The target is the archaeal 50S ribosomal protein L18e.

Target sequence: MKEKKENKNSKSAFWERAFSLLQKPRRSKKGMNLSRLSSITKEGDTVLVTDKLLGSGKMTHKLTIACDRFSASASALLKKAGCKVQSIAQLRKENPKGTGVMLVK

Starting minibinder sequence: SEEEEELERELRRLRREFIRIFRELMRKTRSPELRREYAEYFGGLFRELPDDPEALRMIIRSMKLEIEEVEEEQ

In silico complex, binder last:
Amino acid sequence: MKEKKENKNSKSAFWERAFSLLQKPRRSKKGMNLSRLSSITKEGDTVLVTDKLLGSGKMTHKLTIACDRFSASASALLKKAGCKVQSIAQLRKENPKGTGVMLVK
Amino acid sequence: SEEEEELERELRRLRREFIRIFRELMRKTRSPELRREYAEYFGGLFRELPDDPEALRMIIRSMKLEIEEVEEEQ
């Protein structure tokens, strides 16, 4: 059993998976563009994005997005689409079990 | 009540669908390492499945996306 420092989600399969994905090497991550994010989500979803959000493509609906890495253009486009953007730490504080959160990689 | 009975029926249906889709994901995942990651994650979620249909639908949608990725990458 692997133990994560400061991680209080030992009872949460969601957060264990999320931190595992966050720890993967950046060279193995291709980035998440807004069109892909739009295509895999629905209006009103809460999502945790473990990759960098890129400013290419279009966001077609409103999401609550927890992500710590954005291109400057991605951040601006998400705000214009009416999405709520927050840190991953903030999401963990508000939702320790991760219930109802879509994990996107 | 009728509303409670409908909710219970929907939760049972969604739980059965979860199991069916999970078996499909495991069957289609060739990498032993990736199969273990999926079993740990979705197995863990199954032990704590929410009594909320929307949350269950989101989990099922997540598994379907993993199936699509596995089918494309393998």

Every structure and binding outcome here was predicted by computer, and none was measured in an experiment.

In the first round, E40->R and F42->Y in the binder, when compared with the starting design, produced tighter predicted binding. Neither position, both on helix 2, had held a steady contact. R40 now formed a salt bridge with the target's E16, plausibly because a positive side chain suits that acid, while Y42 grazed the target's R17. Elsewhere, the binder's R61 gained a hydrogen bond to the backbone of target I40, and its E66 a salt bridge with R17. The double variant became the current lead.

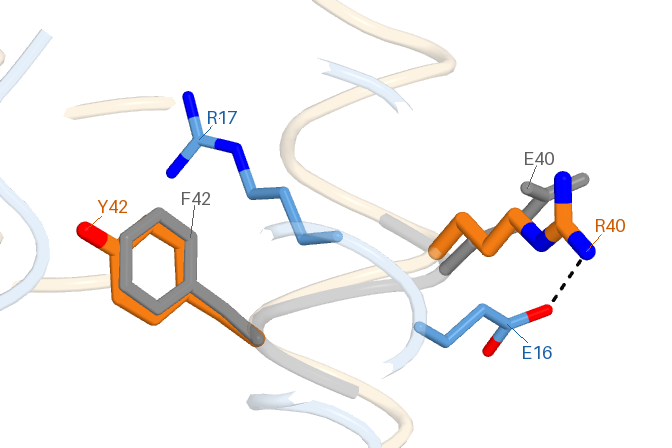
E40->R and F42->Y beside target E16 and R17, with old side chains in gray, new ones in orange and target residues in blue. Each close-up shows one of several predicted models, with close polar atoms joined by dashes; some don't hold up in repeat predictions, and the text doesn't count them.

Y41->G, also on helix 2, was predicted to impair binding severely. The tyrosine had rested against the target's A13 and R17, and with glycine the binder could not be placed reliably. Glycine both removes the ring and tends to destabilize helices, so either effect could have been responsible.

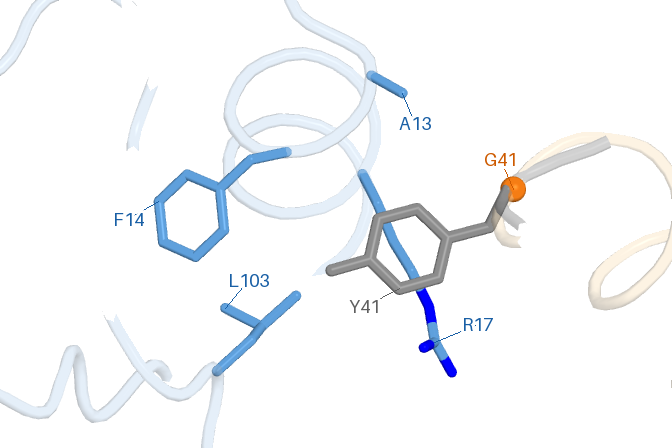
Y41->G, laid onto the earlier pose, with target A13, F14, R17 and L103.

The Y42->R variant's computed affinity sank far below that of the current lead, and its position on the target became uncertain. Y42 had only brushed the target's R17, so lost contact explains little. Arginine may have been repelled by R17, or the binder may have needed an aromatic ring here to support its own fold.

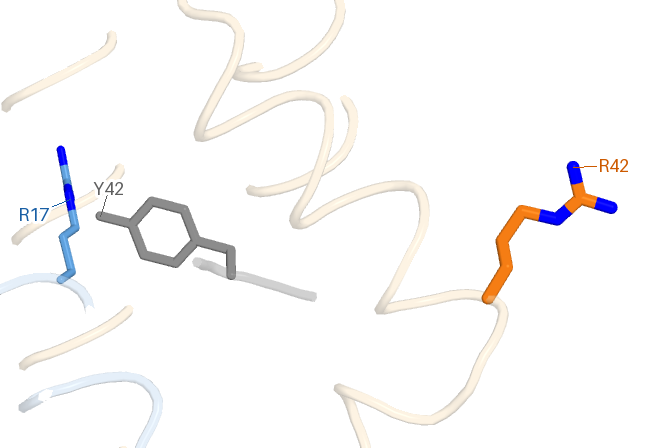
Y42->R, laid onto the earlier pose, with target R17.

G44->L with R61->E gave much looser predicted binding and no dependable model of the complex. The binder's G44, on helix 2, had lain just within reach of target A13, where leucine might not fit. R61, on helix 3, had formed a salt bridge with target D45, hydrogen-bonded to the I40 backbone and leaned against K42 despite their like charges. Glutamate would face D45 with the same charge, though the leucine could equally have caused the loss.

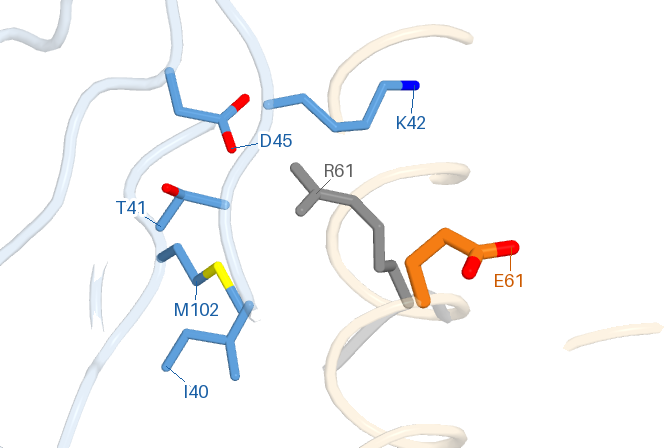
R61->E, laid onto the earlier pose, with target I40, T41, K42, D45 and M102.

E48->Q with R61->L was predicted to weaken binding greatly, again leaving the placement unresolved. E48, on helix 2, had lightly touched the target's K11, S12 and A13, and glutamine removed its charge. Leucine at 61 could make neither arginine's salt bridge nor its side-chain hydrogen bond. The two rounds together suggested that R61 mattered, although it was never changed alone.

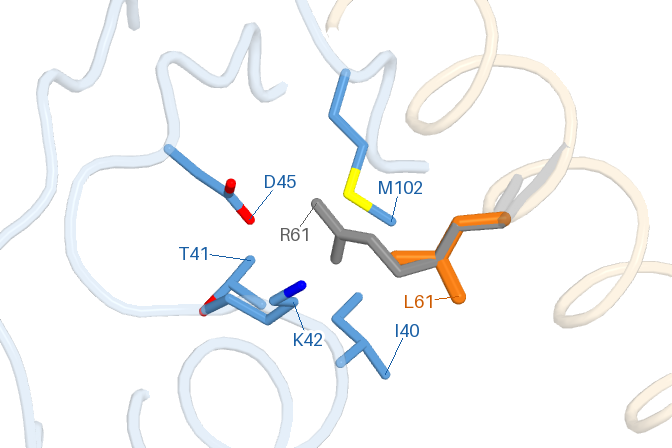
R61->L, laid onto the earlier pose, with target I40, T41, K42, D45 and M102.

The E54->K variant's predicted affinity rose above that of the current lead, which it replaced. On helix 3, the glutamate had made no lasting contact, and the lysine just reached the target's G44. So faint a touch hardly explains the gain. The charge reversal may have suited the neighboring acids, target E43 and D45, but no salt bridge appeared.

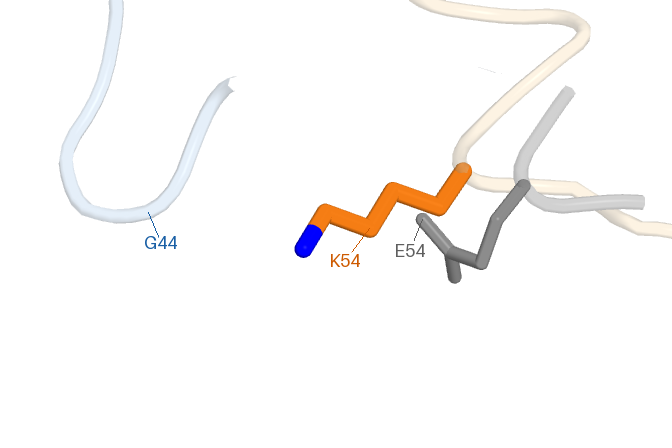
E54->K with target G44.

S62->W with E69->D, both on helix 3, produced far weaker predicted binding, with no trustworthy arrangement of the two chains. The small S62 had skimmed the target's M102, and tryptophan may have been too bulky there. E69 had formed salt bridges with target R36 and K105, which aspartate, one carbon shorter, might struggle to reach.

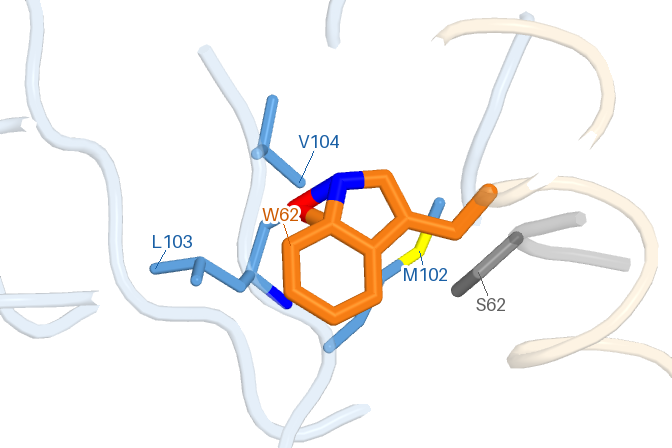
S62->W with target M102, L103 and V104.

R40->E was predicted to impair binding. Arginine had lain against the target's E16 and paired with its charge, whereas the restored glutamate made no steady contact. This single edit isolated one half of the first round and supported a real role in the model for a positive side chain opposite E16.

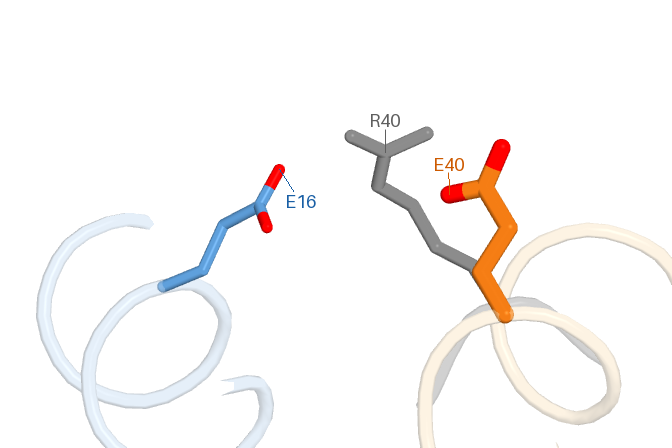
R40->E with target E16.

With K54->E and L65->F, the modelled affinity fell below that of the current lead. Position 54 lost its light touch on target G44. On helix 3, L65 had rested against target I40, and phenylalanine reached both I40 and M102. That broader contact did not make up for giving up the lysine, but its own effect could not be separated out.

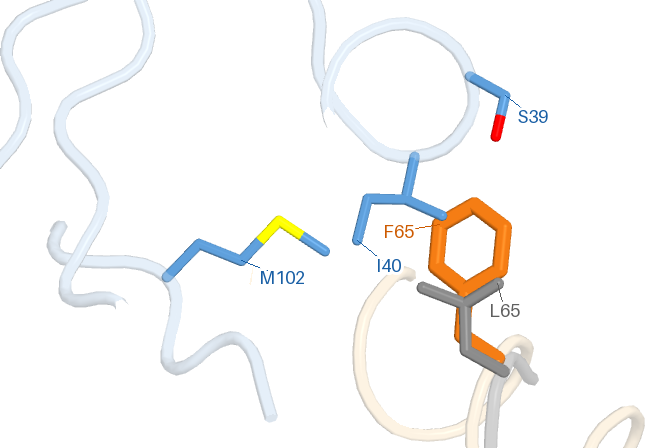
L65->F with target S39, I40 and M102.

L45->Y with L65->F led to much looser predicted binding. L45, on helix 2, had grazed the target's A13 and F14, while tyrosine kept only a faint touch on F14. F65 now lay against target R36 and I40, and the binder's R61 lost its hydrogen bond to the I40 backbone. One or both larger rings may have nudged the helices out of their fit.

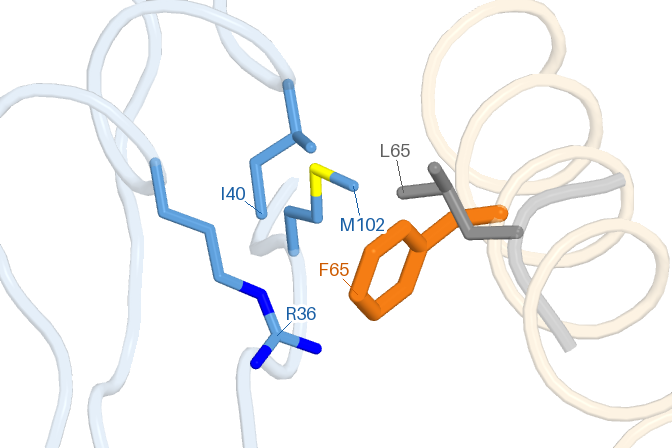
L65->F with target R36, I40 and M102.

E10->R with R40->E was predicted to reduce binding. Position 10, on helix 1, made no steady target contact with either side chain. Position 40 again lost its salt bridge with target E16, and since R40->E alone had already lowered predicted binding, it was the likelier cause.

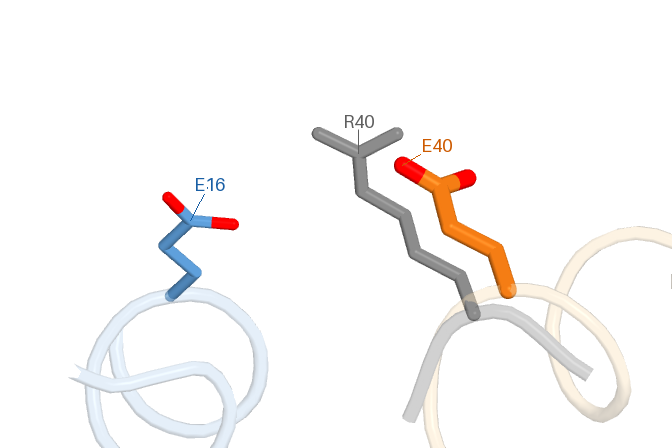
R40->E with target E16.

The computed affinity of the variant with Y38->F and S62->N exceeded that of the current lead, and both edits were carried forward. On helix 2, Y38 had only brushed the target's R17, whereas phenylalanine settled against it, as aromatic rings often do with arginine. N62 went beyond serine's slight touch on target M102, contacting M102 and L103 and hydrogen-bonding to the L103 backbone. An amide is well suited to the exposed backbone of a strand. Either edit could have outweighed the contact lost between the binder's M58 and target V101.

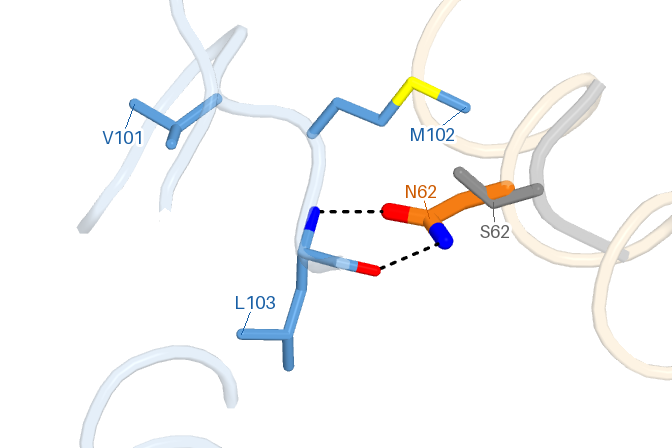
S62->N with target V101, M102 and L103.

E48->H with N62->D yielded far looser predicted binding and no reliable placement. In the current lead, E48 had been hydrogen-bonded to the backbone of target A13, a bond histidine might not reproduce. Aspartate has asparagine's shape but cannot donate a hydrogen bond from its side chain, and it would put a charge against target M102 and L103. Both backbone bonds were therefore at risk together.

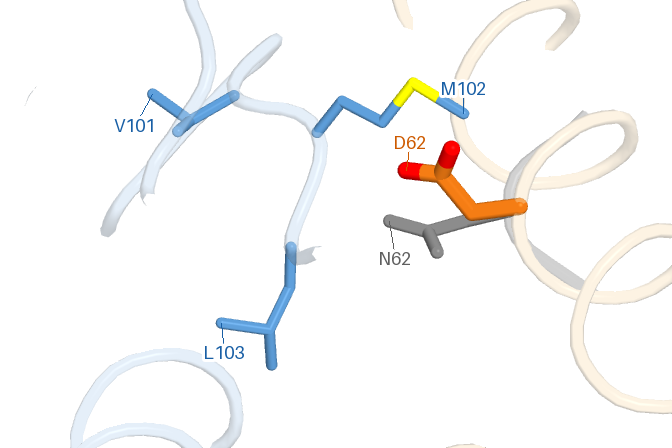
N62->D, laid onto the earlier pose, with target V101, M102 and L103.

Y41->F with L49->H was predicted to improve binding, and this variant became the current lead. F41 kept tyrosine's contacts with target A13, F14 and R17 and added L103, suggesting that this largely nonpolar patch needed no hydroxyl. In the loop after helix 2, L49 had made no steady contact, while histidine rested on target T99. The binder's L45 also settled against F14. In exchange, its M58 lost contact with target D45, N62 kept its hydrogen bond but no longer lay against L103, and E66 lost its salt bridge with R17. Neither edit was tested alone.

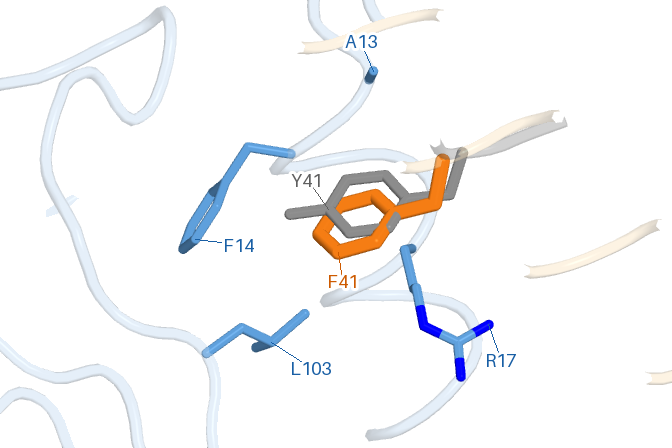
Y41->F with target A13, F14, R17 and L103.

With E66->T and E69->P, predicted affinity dropped far below that of the current lead, and the complex could not be modelled with confidence. These helix 3 glutamates had both paired with target K105, and E69 with R36 as well. Neither replacement carries a charge, and proline may also have disrupted the helix.

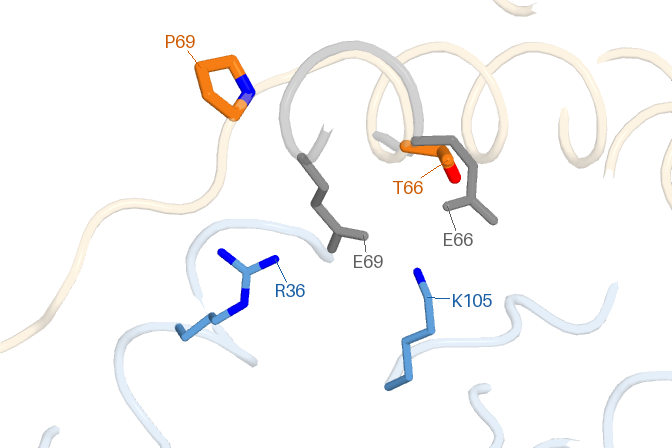
E66->T and E69->P, laid onto the earlier pose, with target R36 and K105.

E66->I, when compared with the current lead, produced much weaker predicted binding and an uncertain placement. Isoleucine could not keep the salt bridge with target K105. Because E69 was still present, the result suggested that one acid was not enough here, although a branched, nonpolar side chain may have brought problems of its own.

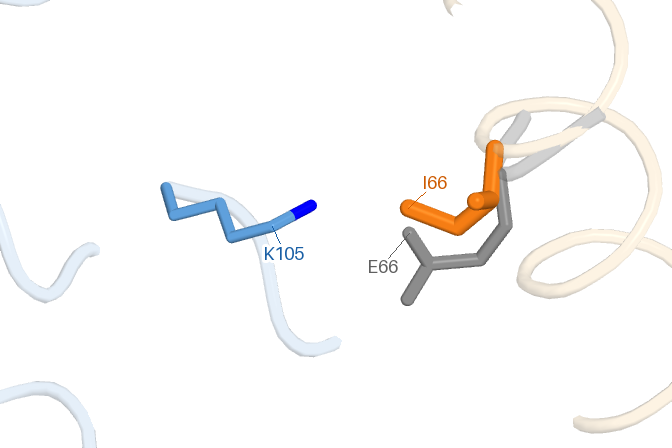
E66->I, laid onto the earlier pose, with target K105.

The best design overall carried Y38->F, E40->R, Y41->F, F42->Y, L49->H, E54->K and S62->N. It was predicted to bind far better than the starting design, with a confidently modelled interface.

Final sequence: SEEEEELERELRRLRREFIRIFRELMRKTRSPELRREFARFYGGLFREHPDDPKALRMIIRNMKLEIEEVEEEQ

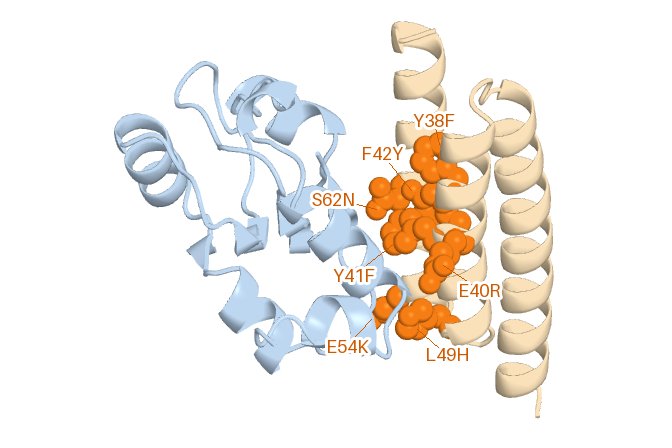
The whole final complex, with the target pale blue, the binder pale orange and side chains that differ from the start as orange spheres.

For this target, the predictions favor a nonpolar center flanked by matched charges. On binder helix 2, they favor an aromatic ring at 41 against target A13, F14, R17 and L103, and arginine at 40 opposite E16. The best design supported these with F38 and E37 at target R17, L45 at A13 and F14, E48 at the A13 backbone, and loop residue H49 at T99. On helix 3, they favor lysine at 54, arginine at 61 opposite target D45, asparagine at 62 for the L103 backbone, and glutamates at 66 and 69 facing K105 and R36. M58 and L65 provided nonpolar contact with target M102 and I40, respectively.

Single edits argue against glycine at binder position 41, arginine at 42, glutamate at 40 and isoleucine at 66. Paired edits, where blame is less certain, argue against replacing R61 or E48, adding bulk at 44, 45 or 65, placing tryptophan or aspartate at 62, and putting aspartate or proline at 69.